# Design review: a minibinder for a Caudoviricetes tail assembly chaperone

The target was a tail assembly chaperone from Caudoviricetes, possibly just one domain of it.

Target sequence: METYTTTAAGRTVELEIVENAPAGYAVNFHQLDECIGHIEFSRGGFTVTTDLGTGGEPVTLGEFSDRFEALGALVAHLTNHLERLEYAEELPAVQDPADADDLLMDLLDPEVYGDDYGPAARRDVLRRAAYDMGIIDRRAHAEMLPVIAKRAADMIAEEMGPKLLEALKQDTVDELAAAGWTADYYRTAFRHPERGALALAYYSDRVMAYLENGDELKFSRTNLSAARLAHTITAMTTR

Starting binder: MTIDEKFDELKDELLEKHEEIEEELKDFFEEIRDLFPTPRAREKFSDEVMQEIDGIYAKVLAELARLQREANQ

Co-folded model of the target and the binder:
């Protein structure tokens, strides 16, 4: 099976070219799961037929010496067919992927995405998600919007992980400072004049605190706040 | 030079080496980016390696602080 991506009637179309024994190809429009025509070869070259939009009887679009010219004739026919459907309002309107914003907002946890994804940032992520799906020039069919929203939500979750970790690191420095600890430049080692030394390591699923006395404290990232982290460490370090 | 000053110099050198190793690893992962199926897979693997290295250095820093305390006994 061979795949060909092009533009027809302002839409991204993906064509599947399938060998159709004994001597030719069926050409399918992937997005609508519909055969748009056939290319048969003979001594005279490539003969192109279609029953798309013909009322049920196959029509010959022509004979061509080049397979790509034959495919081009099918694309031109598909273009005319799609334009007729759009004029008759029988095809869903082409929409900007950013129109999926309400669907995206239903998928997002406000605590996760915070202020980093305002309306402009969400529009950008929706368009990037659509582009990753092969939607060119911001032209999506309405039935694709829920899939675009899901893809964009996944992209936001992956991007926010590092940002949430960075915020935890800085907030922890601030909370430990309020308890008398002084951080080094890298926010890894801490000293307290009365409680000794501390080192922190941040993981995706946990924070480890290594104490001067050799004790190791493990904090699950689940529901962990910098205040709780700093309070527990300070309470557990006595000199 | 005092014992405390020697330990402080060792900690500073250790933190500098930590930064150097992580920079070299970032360059290495950029060099081999095509060996990963996706940029996300590369980033996840890189983050996991950096986190493990961070943990090793954190443990060493805590141990040095303990040894420094014992040396002043």
């Amino acid at each position: 099976m061979e795949t060909y991506t092009t533009t027809a009637a302002g839409r991204t179309v993906e064509l599947e070219i399938v060998e159709n024994a004994p001597a030719g190809y069926a050409v399918n429009f992937h997005q609508l799961d519909e055969c748009i025509g056939h290319i048969e070869f003979s001594r005279g070259g490539f003969t192109v037929t279609t029953d798309l939009g013909t009322g049920g009887e196959p029509v010959t679009l022509g004979e061509f010496s080049d397979r790509f010219e034959a495919l081009g004739a099918l694309v031109a026919h598909l273009t005319n067919h799609l334009e007729r459907l759009e004029y008759a309002e029988e095809l869903p309107a082409v929409q900007d992927p950013a129109d999926a914003d309400d669907l995206l907002m239903d998928l997002l946890d406000p605590e996760v995405y915070g202020d980093d994804y305002g309306p402009a940032a969400r529009r950008d992520v929706l368009r990037r998600a659509a582009y990753d799906m092969g939607i060119i020039d911001r032209r999506a069919h309405a039935e694709m919007l829920p899939v675009i929203a899901k893809r964009a939500a996944d992209m936001i979750a992956e991007e926010m992980g590092p940002k949430l970790l960075e915020a935890l690191k800085q907030d922890t420095v601030d909370e430990l400072a309020a308890a008398g600890w002084t951080a080094d430049y890298y926010r890894t080692a801490f000293r307290h004049p009365e409680r000794g030394a501390l080192a922190l390591a941040y993981y995706s699923d946990r924070v480890m605190a290594y104490l001067e006395n050799g004790d190791e404290l493990k904090f699950s990232r689940t529901n962990l706040s910098a205040a709780r982290l700093a309070h527990t460490i300070t309470a557990m370090t006595t000199r | 030079m005092t014992i405390d000053e020697k330990f402080d110099e060792l900690k500073d050198e250790l933190l500098e080496k930590h930064e150097e190793i992580e920079e070299e690893l970032k360059d290495f992962f950029e060099e081999i980016r095509d060996l990963f199926p996706t940029p996300r897979a590369r980033e996840k693997f890189s983050d996991e390696v950096m986190q493990e290295i961070d943990g090793i250095y954190a443990k060493v820093l805590a141990e040095l602080a303990r040894l420094q305390r014992e040396a002043n006994q």

Every structure and outcome here was computed, and none was measured in an assay.

## Candidate 1

The binder's glutamate 19 was changed to glutamine and glutamine 51 to phenylalanine. Glu19 had hydrogen-bonded to target Tyr186, while Gln51 lay against target Tyr203 and hydrogen-bonded to the Ser204 backbone.

This variant was predicted to bind far more weakly than the parent, the best design so far. It had no reliable pose. Phenylalanine cannot form the backbone hydrogen bond, which may have contributed.

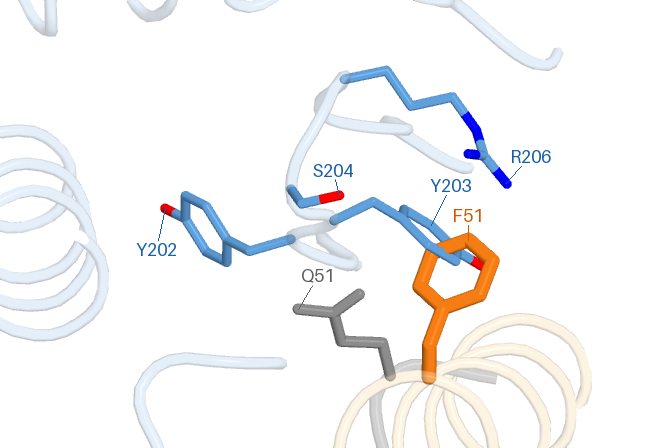
Glutamine 51 to phenylalanine, overlaid on the parent's pose near target Tyr203 and Ser204, with the old side chain gray, the new one orange and target residues blue. Only one of the repeated predictions is pictured each time, with dashes for its possible hydrogen bonds; only those that persist from model to model count as bonds in the text.

## Candidate 2

Alanine 58 became glycine and arginine 69 became glutamate. Ala58 had rested on target Ala199 and Tyr210, and Arg69 had formed a salt bridge with target Glu212.

Predicted binding dropped sharply, and the placement was uncertain. Glycine removes packing surface and can loosen a helix, while Glu69 would face a like charge. Either could have been responsible.

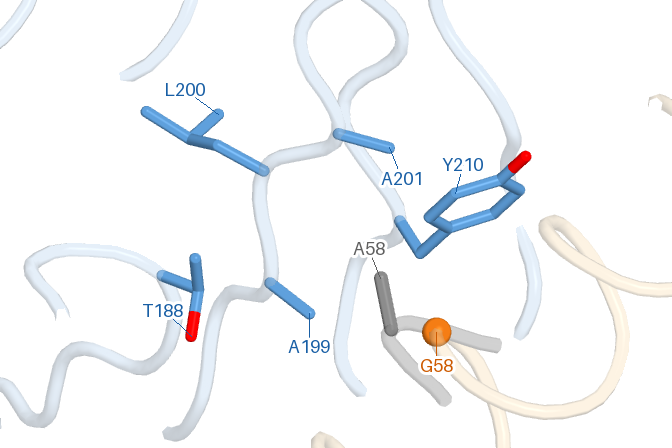
Alanine 58 to glycine, near target Ala199 and Tyr210.

## Candidate 3

Lysine 11 became asparagine, glutamate 19 tyrosine and alanine 62 valine. On the target, Lys11 had sat near the similarly charged Arg191, Glu19 had bonded to Tyr186, and Ala62 had touched Tyr210.

The set was likely neutral for binding, and the parent was retained. Asn11 only grazed Arg191 and Tyr19 had no stable partner, but Val62 reached target Leu198, Ala199 and Tyr210. Extra packing may have offset the lost hydrogen bond.

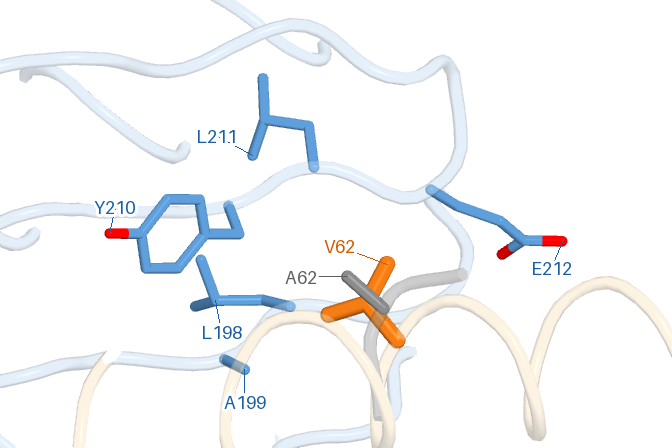
Alanine 62 to valine, near target Leu198, Ala199 and Tyr210.

## Candidate 4

Lysine 11 became arginine and alanine 65 phenylalanine. Lys11 had neighboured target Arg191, and Ala65 had scarcely reached target Ala197 and Glu212.

The variant was expected to bind far more strongly and became the parent. Phe65, in the second helix, covered target strand residues Ala189, Arg191 and Ala197, and binder Leu61 gained contact with target Thr188. Since Arg11 kept the charge clash, the ring filling unused space was the likelier cause, though it was not tested alone.

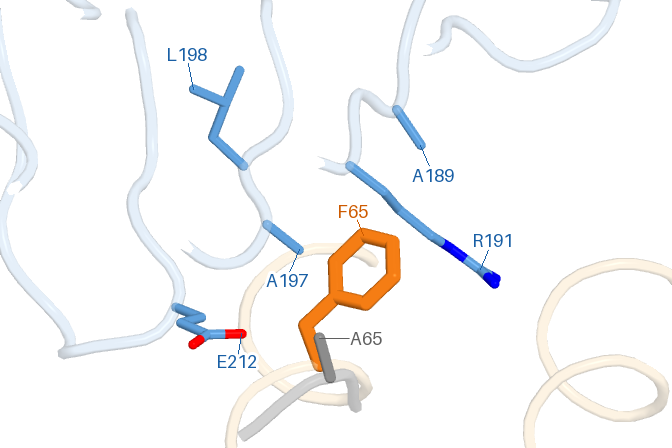
Alanine 65 to phenylalanine, near target Ala189, Arg191 and Ala197.

## Candidate 5

Leucine 61 became lysine, phenylalanine 65 methionine and arginine 69 glutamate. They had contacted target Thr188, the Ala189/Arg191/Ala197 patch and Glu212, respectively.

Modelled binding fell steeply, with no dependable pose. Putting a charge on the packing face, removing the ring and reversing a salt-bridge charge were all plausible causes.

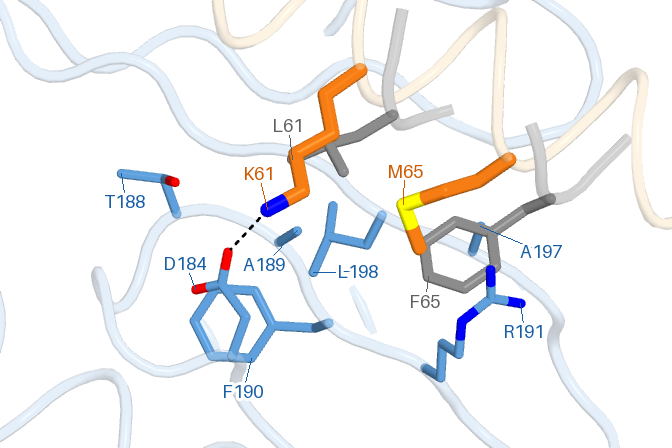
Phenylalanine 65 to methionine and leucine 61 to lysine, near target Thr188, Ala189 and Arg191.

## Candidate 6

Alanine 62, which had touched target Tyr210, became glycine. Phenylalanine 65, on the target patch around Ala197, became valine.

The pair was predicted to be highly detrimental to binding, and no pose was convincing. Both residues are smaller and less suited to helices, so the packing face probably suffered.

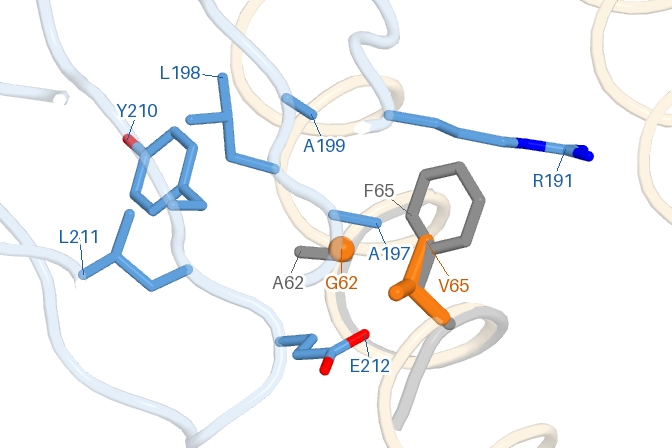
Phenylalanine 65 to valine and alanine 62 to glycine, overlaid on the parent's pose near target Ala197 and Tyr210.

## Candidate 7

Aspartate 8 became glutamate and glutamate 52 leucine. Asp8 had formed a salt bridge with target Arg191, while Glu52 had brushed target Tyr203 and Arg206.

The variant was predicted to bind more weakly than the parent. Glu8 kept the bridge and Leu52 only skimmed Tyr203. Binder Leu61 lost its contact with target Thr188, but the contacts gave no clear explanation.

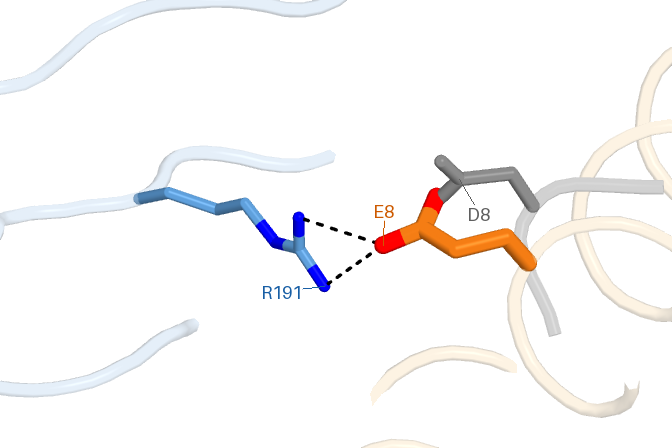
Aspartate 8 to glutamate, beside target Arg191.

## Candidate 8

Arginine 11 became glutamine, glutamate 52 glutamine and alanine 58 tryptophan. Arg11 had lain near target Arg191, Glu52 at the edge of Tyr203 and Arg206, and Ala58 against Tyr210.

Computed binding dropped greatly, and the binder could not be placed reliably. Tryptophan was probably too bulky for the space alanine had occupied.

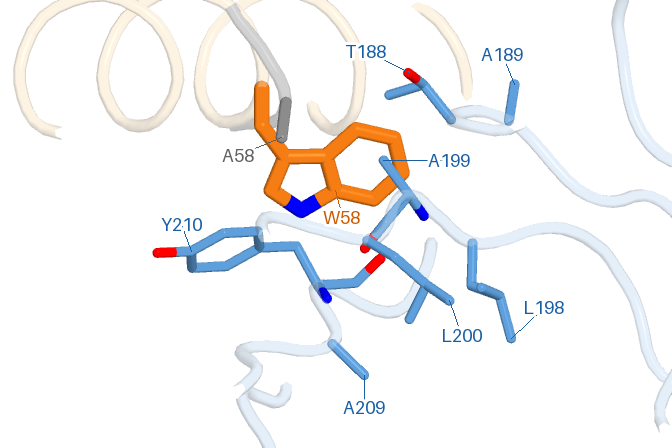
Alanine 58 to tryptophan, overlaid on the parent's pose near target Ala199 and Tyr210.

## Candidate 9

Arginine 40, by then only grazing target Glu158, became leucine. Alanine 58, against target Tyr210, became glutamine.

These substitutions were likely very harmful to binding, again leaving no trustworthy pose. A long polar side chain may have crowded position 58, although losing the positive charge near Glu158 could also have mattered.

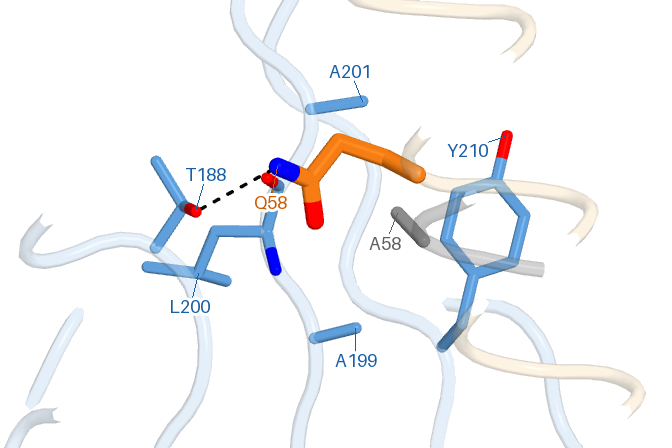
Alanine 58 to glutamine, near target Ala199, Ala201 and Tyr210.

## Candidate 10

Leucine 15 became alanine, aspartate 47 leucine and phenylalanine 65 leucine. Leu15 had touched target Tyr186, Asp47 had no consistent partner, and Phe65 had covered target Ala189, Arg191 and Ala197.

Binding was expected to be far weaker than the parent's. Ala15 still met Tyr186, and Leu47 brushed target Ser204. Leu65 touched target Ala197 and Leu198 but missed Ala189 and Arg191, suggesting that it could not replace the ring's reach.

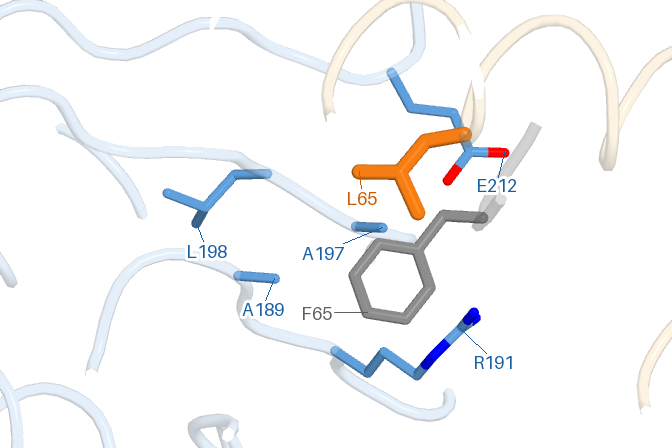
Phenylalanine 65 to leucine, near target Ala189, Arg191, Ala197 and Leu198.

## Candidate 11

Arginine 11 became glutamate and phenylalanine 65 leucine. Arg11 had been close to target Arg191, on which Phe65 had rested.

Predicted binding fell sharply. Glu11 gained a salt bridge to Arg191, but binder Asp8 lost its own, so one bridge merely replaced another. Leu65 again sat on target Ala197 and Leu198, pointing to the missing ring as the likely cost.

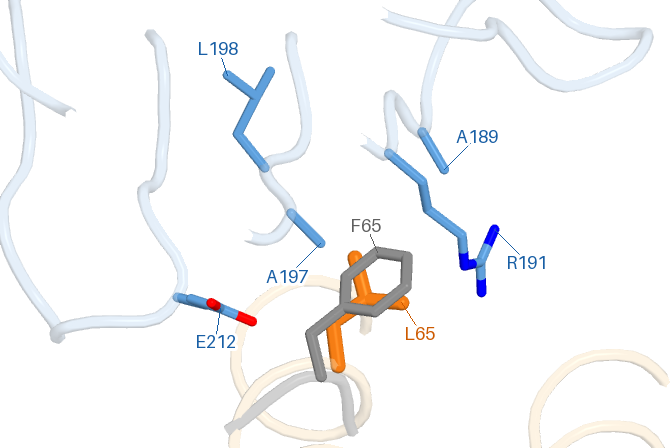
Phenylalanine 65 to leucine, beside target Arg191, Ala197 and Leu198.

## Candidate 12

Glutamine 51 became glutamate and arginine 69 tyrosine. Gln51 had engaged target Tyr203 and the Ser204 backbone, and Arg69 had paired with target Glu212.

The combination was likely detrimental to binding. Glu51 preserved the packing and hydrogen bond, whereas Tyr69 hardly reached Glu212. The lost salt bridge was a plausible cause, as was the added negative charge at position 51.

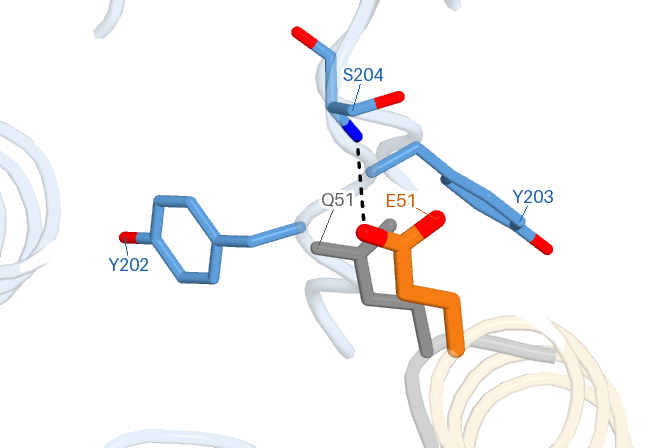
Glutamine 51 to glutamate, near target Tyr203 and Ser204.

## Candidate 13

Leucine 15, against target Tyr186, became glutamate. Phenylalanine 65, over target Ala189, Arg191 and Ala197, became leucine.

The variant was predicted to bind much more weakly and had no reliable pose. Placing a charge against the tyrosine may have compounded the loss of the ring.

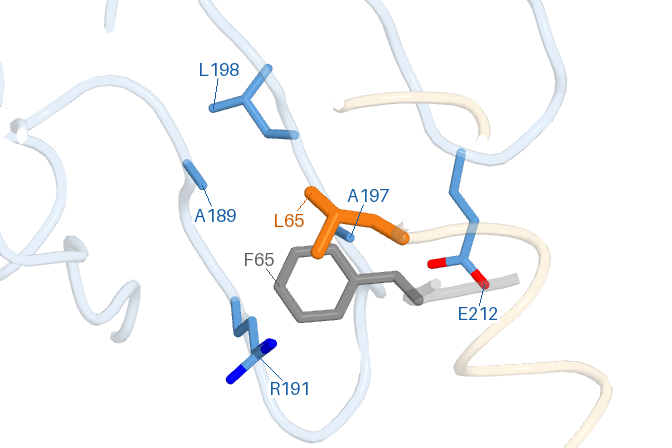
Phenylalanine 65 to leucine, with target Ala189, Arg191 and Ala197.

## Candidate 14

Glutamate 22 became arginine and proline 39 alanine. Neither had been in steady contact with the target.

Modelled binding rose, and this candidate became the parent. The new residues also stayed off the target, but binder Arg11 and Leu15 now met target Tyr185, and binder Tyr57 met target Thr188. The effect was presumably indirect, perhaps through helix geometry or overall charge.

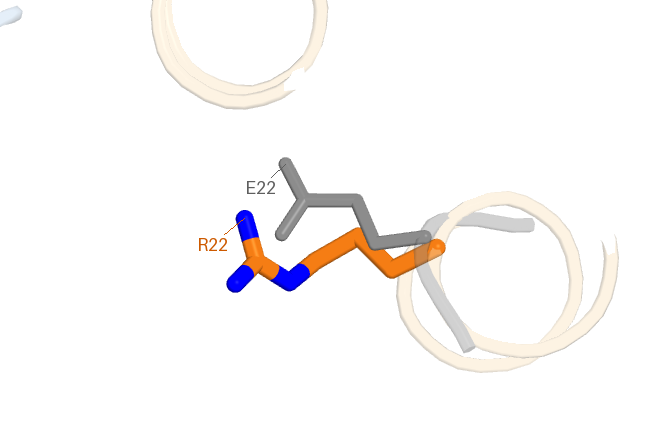
Glutamate 22 to arginine, with no target residue close enough to be drawn.

## Candidate 15

Glutamate 52 became leucine, tyrosine 57 lysine and arginine 69 tyrosine. Glu52 had grazed target Tyr203, while Tyr57 and Arg69 had leaned on target Thr188 and Glu212, respectively.

The set was expected to impair binding severely, and its pose was unresolved. Leu52 and Tyr69 had each appeared in weaker candidates, so the blame could not be assigned to Lys57 alone.

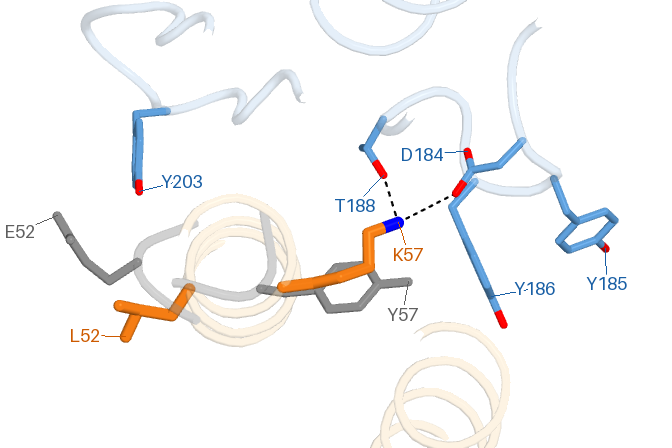
Tyrosine 57 to lysine and glutamate 52 to leucine, near target Thr188 and Tyr203.

## Candidate 16

Alanine 58 became serine and arginine 66 lysine. Ala58 had touched target Ala201 and Tyr210, and Arg66 had touched target Glu212.

Binding was predicted to be weaker than the parent's. Both kept those contacts, and Ser58 added a hydrogen bond to the target's Leu200 backbone. However, the binder shifted, and its Arg11, Leu15 and Leu61 lost contact with target Tyr185, which may have outweighed the new bond.

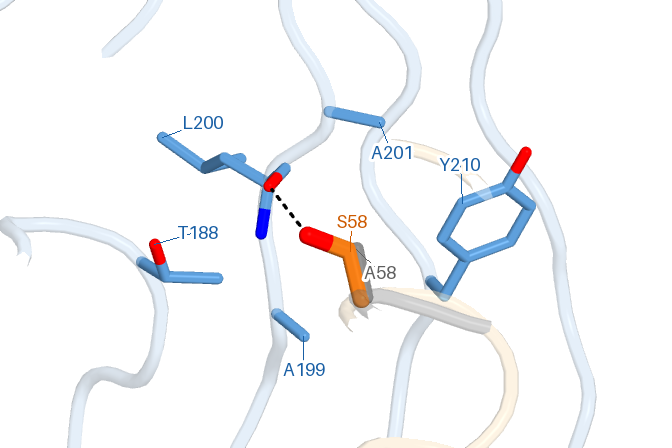
Alanine 58 to serine, with the parent overlaid on the new pose near target Leu200, Ala201 and Tyr210.

## Candidate 17

Aspartate 12 became serine, leucine 15 phenylalanine and glutamine 51 asparagine. Asp12 had skimmed target Tyr185, Leu15 had rested on Tyr185 and Tyr186, and Gln51 had engaged Tyr203 and Ser204.

Computed binding declined. Ser12 and Phe15 kept similar contacts, but Asn51 lost the backbone hydrogen bond and only brushed the target from Tyr202 to Ser204. It was probably too short.

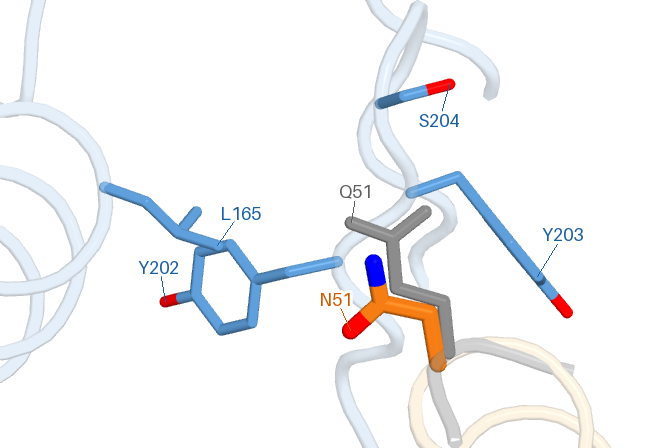
Glutamine 51 to asparagine, near target Tyr202, Tyr203 and Ser204.

## Candidate 18

Leucine 15 became alanine, glutamate 43 arginine and valine 60 glycine. Only Leu15 had steadily touched the target, at Tyr185 and Tyr186.

The set was likely beneficial for binding and was carried forward. Ala15 retained only Tyr185, while Arg43 and Gly60 had no stable partners. Binder Lys59 gained a salt bridge to target Glu216, and binder Arg66 reached target Asn213. These gains may have helped, but no single substitution could be credited. Ala15 had also appeared in the much weaker candidate 10, which lacked Phe65.

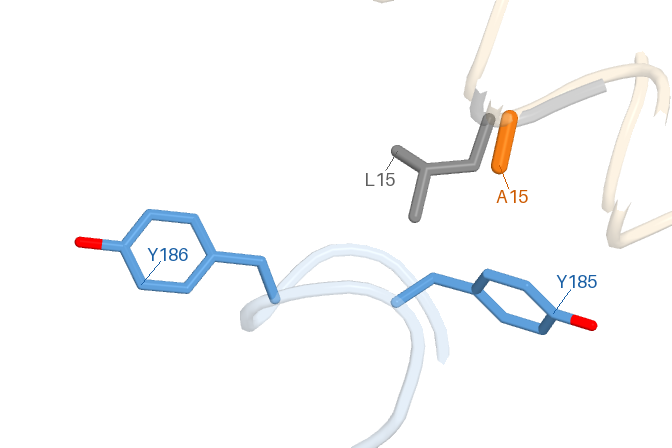
Leucine 15 to alanine, near target Tyr185 and Tyr186.

## The final design

Candidate 18 was the best overall, with a confidently modelled interface and far stronger predicted binding than the starting binder. It carried Arg11, Ala15, Arg22, Ala39, Arg43, Gly60 and Phe65.

Final binder: MTIDEKFDELRDELAEKHEEIREELKDFFEEIRDLFPTARARRKFSDEVMQEIDGIYAKGLAELFRLQREANQ

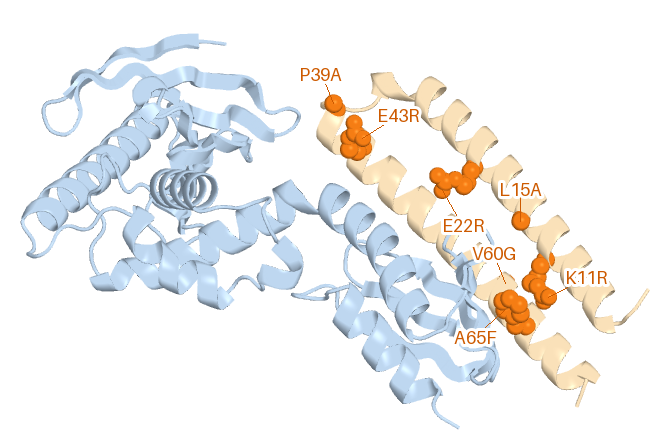
The final complex, with the target pale blue, the binder pale orange and side chains that differ from the start as orange spheres.

## What the target wants from a binder

The predictions favored a second helix fitted closely to the target's strands. Phenylalanine at binder position 65 covered target Ala189, Arg191 and Ala197, and every candidate with a smaller replacement fared far worse. Small nonpolar residues suited the surface around target Tyr210: alanine at 58, and alanine or possibly valine at 62. Binder Tyr57 and Leu61 covered target Thr188, while Arg11, Asp12, Ala15 and Leu61 gathered around target Tyr185.

Around this core, the models favored binder Gln51 reaching the target's Ser204 backbone and Asp8 pairing with target Arg191. Positive binder residues faced the target's acids: Arg40 at Glu158, Lys59 at Glu216, and Arg66 and Arg69 at Glu212.

The predictions argued against glycine at 58 or 62, bulky or polar residues at 58, lysine at 57 or 61, and replacing Gln51 or Arg69. Since substitutions were always tested in groups, these preferences remain inferences.